# Designing a minibinder for a Lar family protein

The starting design is a helical minibinder of 79 residues with no reliably predicted position on its target, a Lar family restriction alleviation protein from Streptomycetaceae. All structures here are computed, and the binding outcomes are judged from those models rather than measured.

Target sequence: MTRTPRPGARCPVCGLDQGFDPWGSDGLTPSFAICSCCFIEFGYEDASNAGVMTARAAWIEAGCPWRGSVSERPAAWDPQVQLIDSLKLP

Starting design: QSIAEEFYEWFRKNFPDEYDDVERQIRELAEKGDEDGLNWLFQDTILMLAEKSGMNIFPMYLFVSKNGVFEYIVEQVLQ

Structure prediction before any mutation:
């Protein structure tokens, strides 16, 4: 059974564009990098769809914080737009 | 009546065509054992309902997630 990869180079929890594939080009090799927005580690919280949904709900309940360095935060950052755009990708 | 049941009735009453389409997809995906497909359908359904109802996706996502709403809907469809 192969893992179903997430579309594009986005964090599966908060939707932040990582600039690389968090699970590699094959979708099966976790990078173990940490998302600058929601701070999940790719390969742990997102290792199952249930884990993604749990981590996303927790992030939203905390007020959609930007947890990493402000220098990495996009200009005019909007966490709702970020998540919605990621959910609309095929 | 549970919170999940209230949302289910609201969905069916206010968006019956959309509900019928989600119901069909649940049956097809469950027949195949396609758990990833059901998870994608859950997320697509929340997005669709937020857009059509004008509600904010963030509180809807939390409400549905915390109250087991989609699991309840799947149970109703497959019983």
């Amino acid at each position: 059974m192969t893992r179903t990869p997430r579309p594009g180079a986005r964090c599966p929890v908060c939707g932040l564009d990582q600039g690389f594939d968090p699970w590699g080009s094959d979708g099966l090799t976790p990078s173990f990098a940490i998302c600058s927005c929601c701070f999940i580690e790719f390969g742990y919280e997102d290792a199952s769809n249930a884990g993604v949904m749990t981590a996303r709900a927790a992030w939203i309940e905390a007020g959609c914080p930007w947890r990493g360095s402000v220098s990495e935060r996009p200009a005019a950052w909007d966490p709702q737009v970020q998540l919605i755009d990621s959910l609309k990708l095929p | 009546q549970s919170i999940a049941e209230e949302f289910y009735e609201w969905f069916r009453k206010n968006f019956p065509d959309e509900y019928d389409d989600v119901e069909r997809q649940i049956r097809e995906l469950a027949e195949k054992g396609d758990e990833d497909g059901l998870n994608w359908l859950f997320q697509d359904t929340i997005l669709m309902l937020a857009e059509k109802s004008g509600m904010n996706i963030f509180p809807m996502y939390l409400f549905v997630s915390k109250n087991g709403v989609f699991e309840y809907i799947v149970e109703q469809v497959l019983q």

## Helices 3 and 4 of the binder

Once Q43N is in the sequence, predicted affinity is much higher. The binder now takes up a defined position, with Asn43 in helix 3 hydrogen bonding to target Arg56 and resting against Leu87. Asparagine is one carbon shorter than glutamine, which may place its amide better for the arginine. This variant becomes the running best.

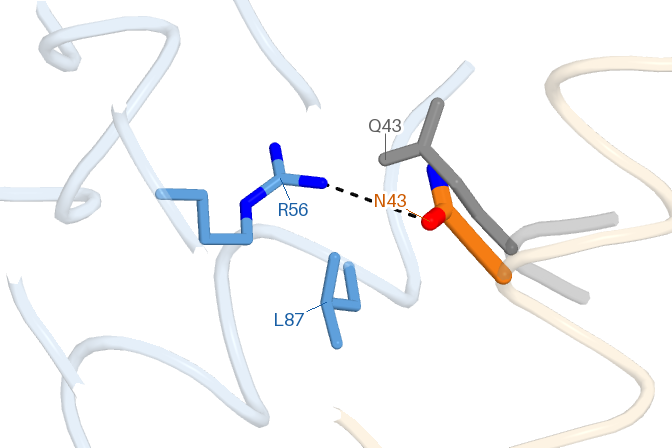
Q43N beside target Arg56 and Leu87, with the old side chain gray, the new one orange and target residues blue. Here and below, any dashes link polar atoms that lie close in one sampled model; the description keeps to bonds found in a majority of the models.

Next to the running best, the Y61I variant is predicted to bind far worse. Tyr61 in helix 4 hydrogen bonds to target Arg56 and lies against it, Ala57 and Ile60. Isoleucine, lacking both ring and hydroxyl, reaches only Ile60. New polar contacts elsewhere, including a salt bridge from binder Glu51 to target Lys88, evidently do not compensate.

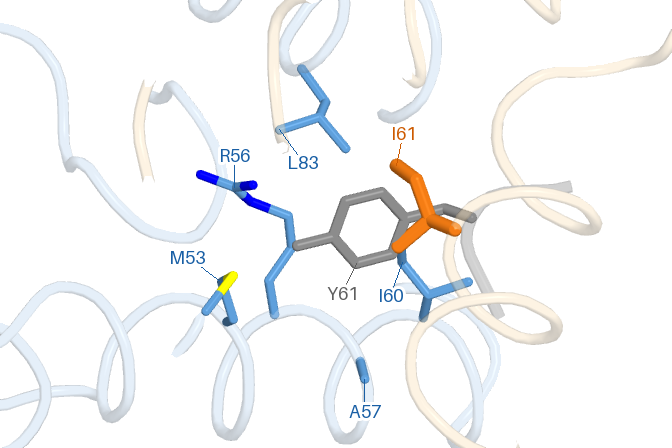
Y61I with target Met53, Arg56, Ala57 and Ile60.

The variant combining W40K, L47R and I57E looks like a much worse binder in the prediction, which no longer places it reliably. The original side chains cover target Pro90 (Trp40), Ile84, Leu87 and Lys88 (Leu47), and Gln80 and Ile84 (Ile57). Charges probably suit this largely nonpolar surface poorly, though no single change can be blamed.

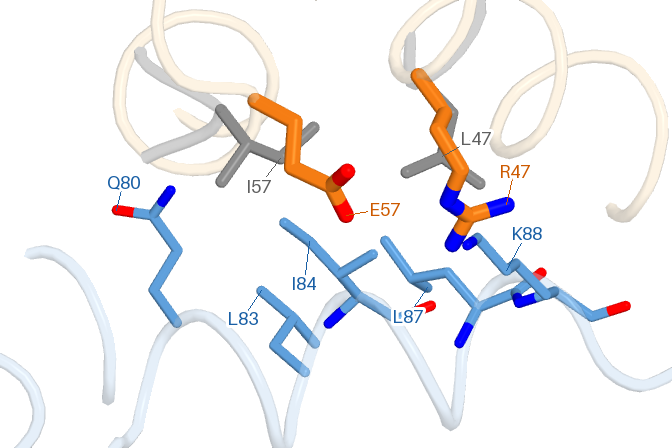
L47R and I57E laid onto the earlier design's pose, near target Gln80, Ile84, Leu87 and Lys88.

The computed verdict on S65M is sharply reduced binding. Ser65 in helix 4 only grazes target Ala57, whereas methionine settles against both Met53 and Ala57. The added contact does not explain the loss.

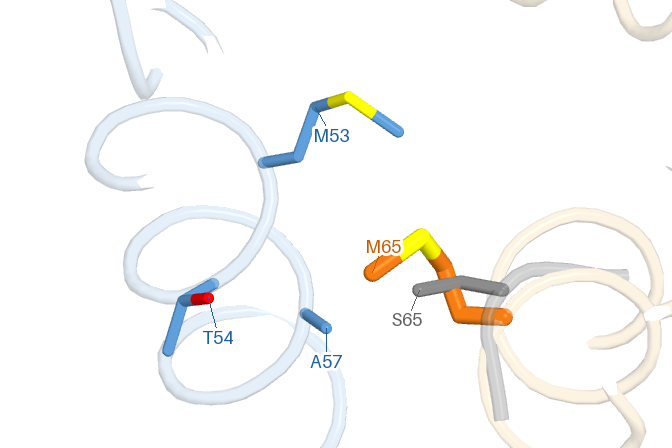
S65M near target Met53, Thr54 and Ala57.

Introducing N39A, L47F and L62F is expected to lower binding greatly, and the model finds no dependable placement. The changes remove the amide that meets target Asn49 and put rigid rings in place of the leucines facing Ile84 and Ile60. Their effects cannot be separated here.

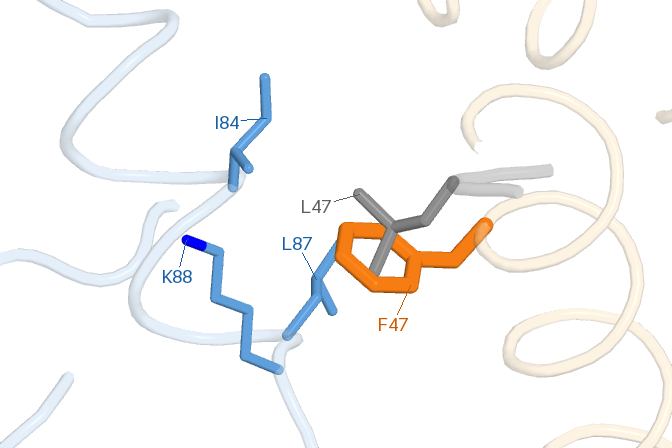
L47F with target Ile84, Leu87 and Lys88.

Set against the running best, the variant with N39D, L62E and S65T is modelled as far weaker, again without a settled position. Binder Leu62 normally lies on target Ala57, Ile60 and Glu61, so a glutamate there could both give up nonpolar contact and repel Glu61. The other changes may also contribute.

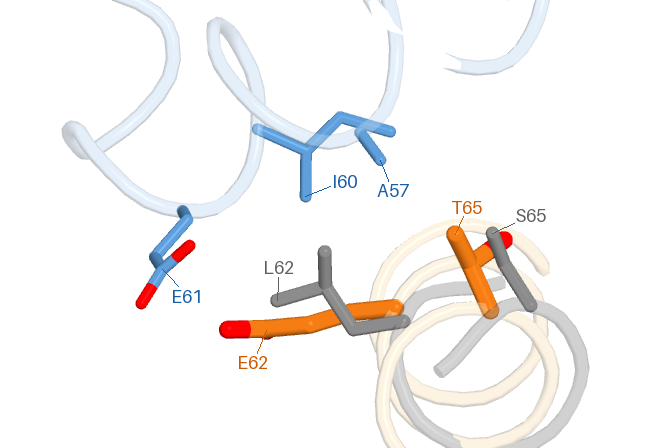
L62E and S65T near target Ala57, Ile60 and Glu61.

## Positions 47 and 61

With L47W in the sequence, expected affinity is much lower and the binder's placement becomes uncertain. Leu47 fits against target Ile84, Leu87 and Lys88, where a broad indole ring may not have room.

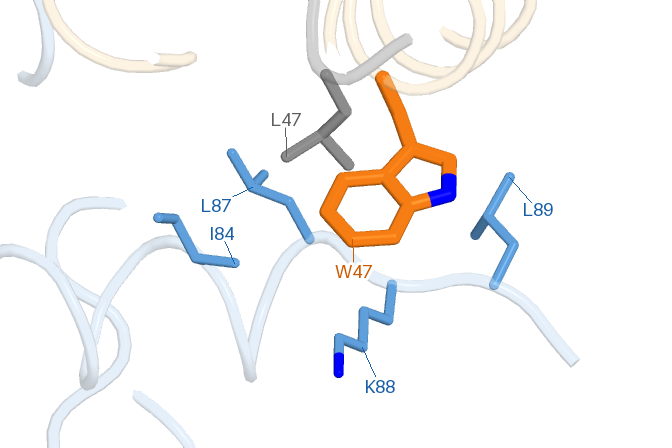
L47W beside target Ile84, Leu87, Lys88 and Leu89.

Compared with the running best, L47F alone is also predicted to bind far worse, with no trustworthy pose. This change is thus enough to account for the earlier result with N39A and L62F. Phenylalanine is hydrophobic like leucine, so shape appears to matter too.

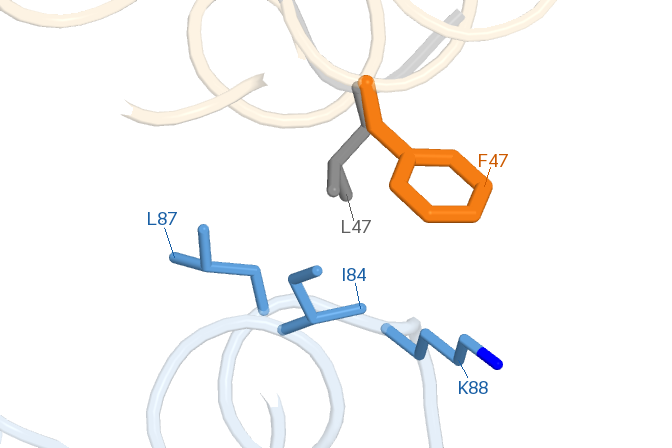
L47F on its own, with target Ile84, Leu87 and Lys88.

The Y61F variant looks like a much worse binder by computation, and its position on the target is unresolved. It keeps the ring and removes only the hydroxyl. Together with Y61I, this suggests that the tyrosine's hydrogen bond to target Arg56 helps anchor the interface.

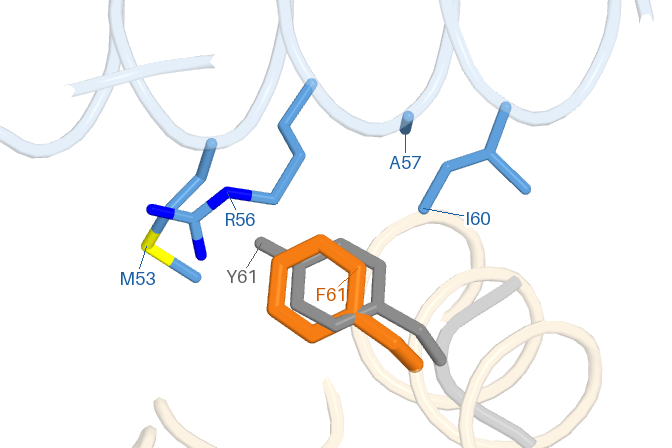
Y61F with target Met53, Arg56, Ala57 and Ile60.

The predicted verdict on L47K is greatly reduced binding, with no reliable placement. Lysine is flexible, but it would bring a positive charge to target Ile84 and Leu87, next to the like-charged Lys88. That mismatch is the likely cost.

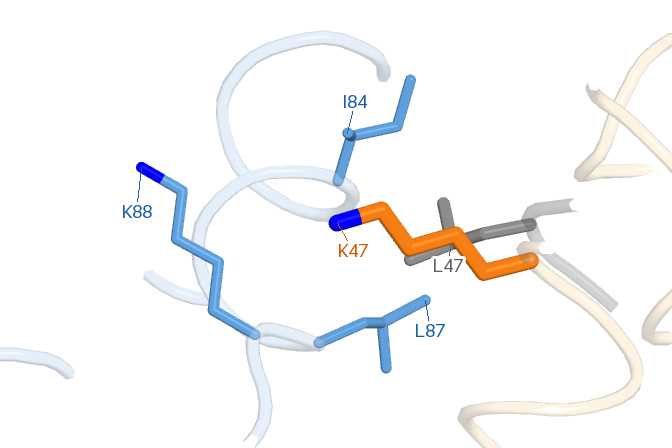
L47K near target Ile84, Leu87 and Lys88.

## Around the target's two helices and tail

Introducing W40R, L41H and N56S is expected to leave binding about the same. Arg40 gives up the tryptophan's contact with target Pro90, and position 41 makes no lasting contact with either side chain. In the binder's loop, Ser56 keeps the hydrogen bond that Asn56 makes to target Gln80. The running best still carries only Q43N.

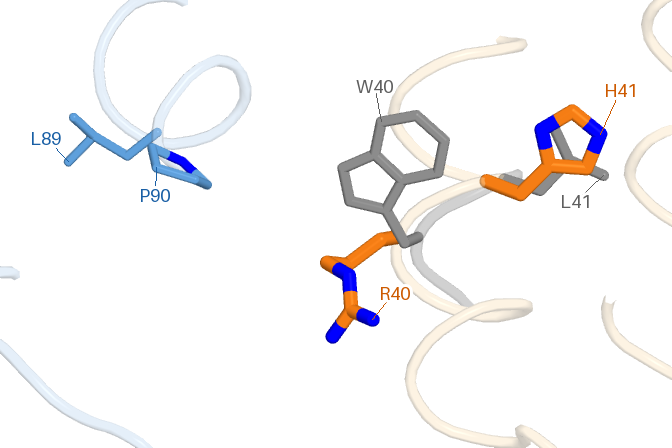
W40R and L41H near target Leu89 and Pro90.

In a comparison of N39F with the running best, the variant is predicted to bind far tighter. Asn39 in helix 3 meets only target Asn49, while phenylalanine extends across Val52 and Met53 as well, probably burying nonpolar surface that a small amide cannot cover. Binder Trp40 also gains contact with target Lys88, and Ile57 with Leu83. N39F is carried forward.

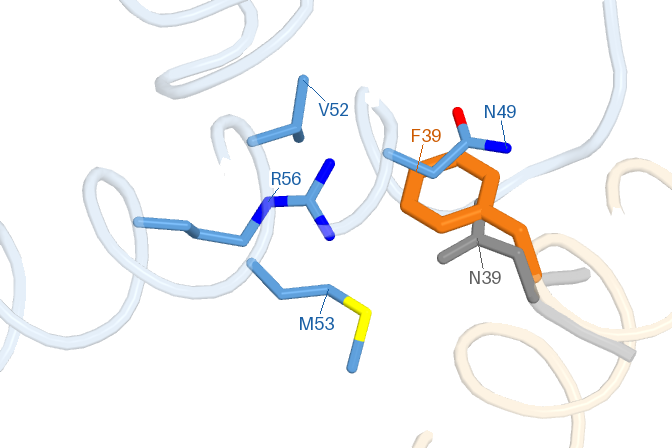
N39F with target Asn49, Val52, Met53 and Arg56.

Once I57V, F58A and S65H are in the sequence, modelled affinity is higher. Val57 keeps target Leu83 and Ile84 but lets go of Gln80 and Leu87, and Ala58 only skims a patch around Ile60, Gln80 and Leu83 that phenylalanine covered. His65 rests on Met53 and Ala57, which serine hardly reached.

Binder Tyr61 gains a hydrogen bond to the backbone of target Met53, while Asn56 loses its bond to Gln80. Helix 4 may be seating itself differently, but no one change can take the credit. All three join the running best.

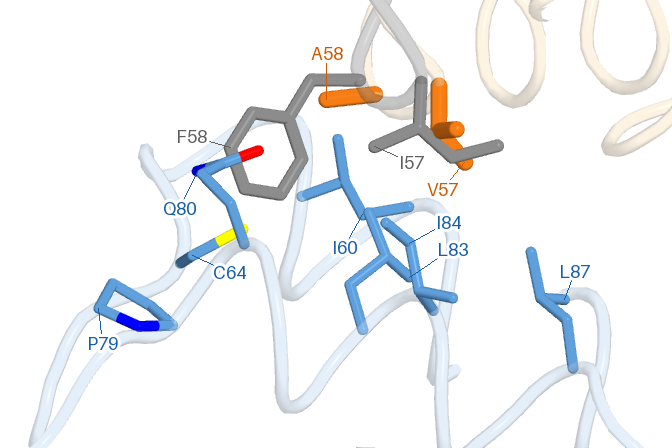
I57V and F58A with target Ile60, Gln80, Leu83 and Ile84.

Next to the running best, the L62T variant binds about equally well in the prediction. Threonine meets target Ala57, Ile60 and Glu61 just as leucine does, so a smaller, uncharged side chain seems sufficient. The hydrogen bonds from binder Asn43 to Arg56 and from Tyr61 to the Met53 backbone disappear at no evident cost. Leu62 stays.

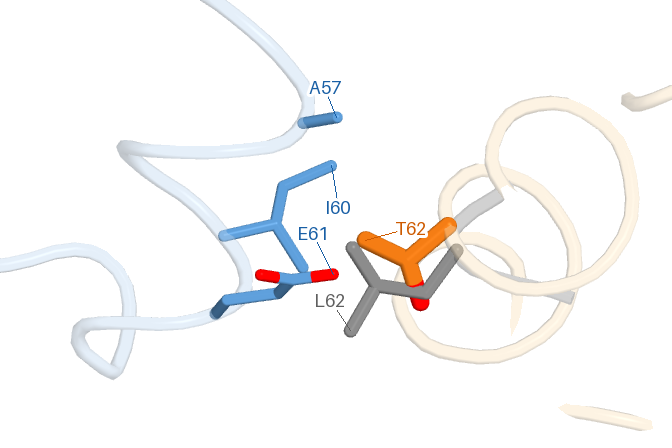
L62T beside target Ala57, Ile60 and Glu61.

The W40R variant looks like neither a better nor a worse binder in the model. Trp40 spreads over Lys88, Leu89 and Pro90 in the target's tail. Arginine retains only Pro90, while binder Leu47 picks up Lys88. The broad contact with the tail appears dispensable, though the running best keeps Trp40.

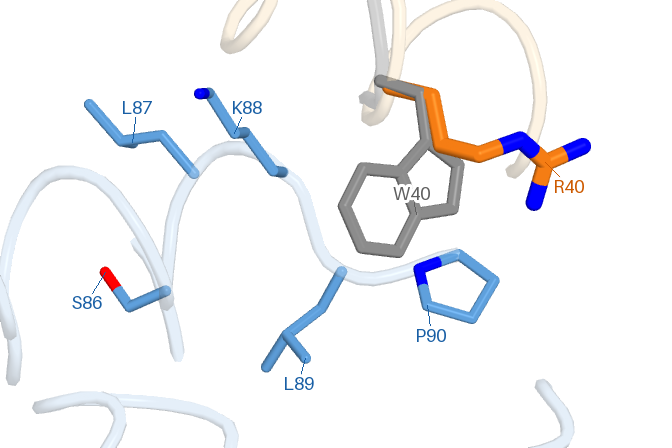
W40R along target Lys88, Leu89 and Pro90.

The verdict on A58I is reduced binding, as computed. Isoleucine leans on target Gln80, which alanine only brushes, and binder Asn56 and Val57 regain their contacts with that residue. However, Val57 loses Leu83 and Tyr61 loses its bond to the Met53 backbone. The branched side chain may shift helix 4 toward a less favorable fit, and Ala58 stays.

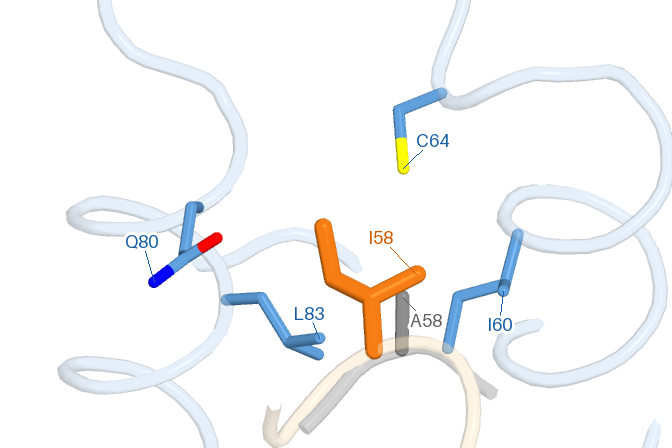
A58I near target Ile60, Cys64, Gln80 and Leu83.

Introducing I3E, W40Y and F42Y is predicted to leave binding essentially intact. Position 3, in helix 1, has no persistent target contact before or after. Tyr40 keeps only Pro90 of the tail, and Tyr42 lies on target Met53 as Phe42 does, its hydroxyl adding no hydrogen bond to the target. None of these changes is kept.

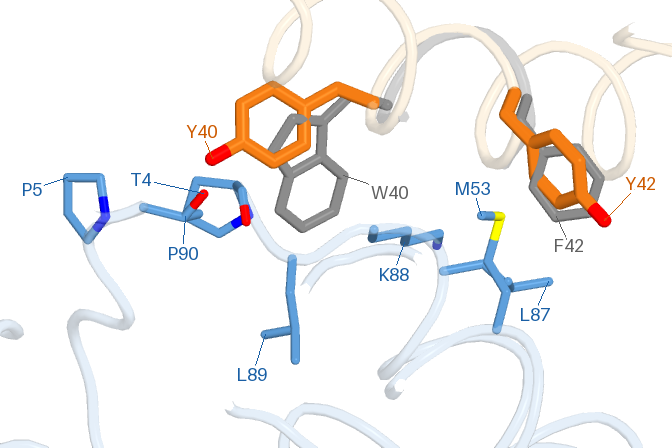
W40Y and F42Y with target Met53, Lys88, Leu89 and Pro90.

As for L47M versus the running best, the two are expected to bind about the same. Methionine keeps target Leu87 and trades Ile84 for Lys88, while the same hydrogen bonds lapse as with L62T. Being nonpolar and flexible, it may fit where rings and lysine, tried in an earlier design, do not. Leu47 is retained.

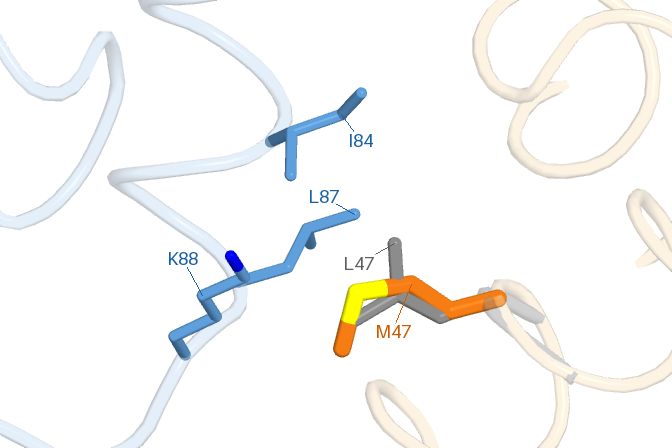
L47M with target Ile84, Leu87 and Lys88.

## The final design

The best design overall carries N39F, Q43N, I57V, F58A and S65H. It has a confidently modelled interface and is predicted to bind far better than the start.

Final design: QSIAEEFYEWFRKNFPDEYDDVERQIRELAEKGDEDGLFWLFNDTILMLAEKSGMNVAPMYLFVHKNGVFEYIVEQVLQ

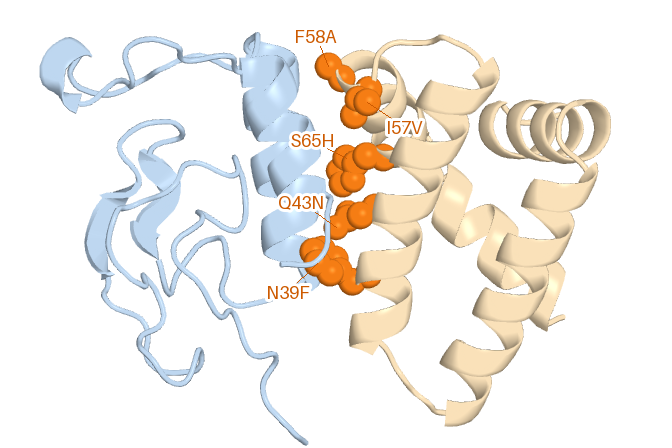
The final complex, with the target pale blue, the binder pale orange and side chains that differ from the start as orange spheres.

## What this target wants

The predictions favor a mostly nonpolar face on binder helices 3 and 4, with polar partners for target Arg56. The clearest preferences are asparagine at 43 and tyrosine at 61 beside that arginine, phenylalanine at 39 over target Val52 and Met53, and leucine or methionine at 47 against Leu87.

Val57, Ala58 and His65 are favored as a set. Position 62 accepts leucine or threonine, and position 40 tolerates tryptophan, tyrosine or arginine. At the edges, binder Asp36 hydrogen bonds to target Thr4 and Asn49, and Lys66 forms a salt bridge with Glu61, though neither is tested by a change.

The models argue against aromatic rings or lysine at 47, loss of the hydroxyl at 61, isoleucine at 58 and methionine at 65. Charges at 57 and 62 are suspect, but appear only alongside other changes. More contact alone does not ensure better predicted binding.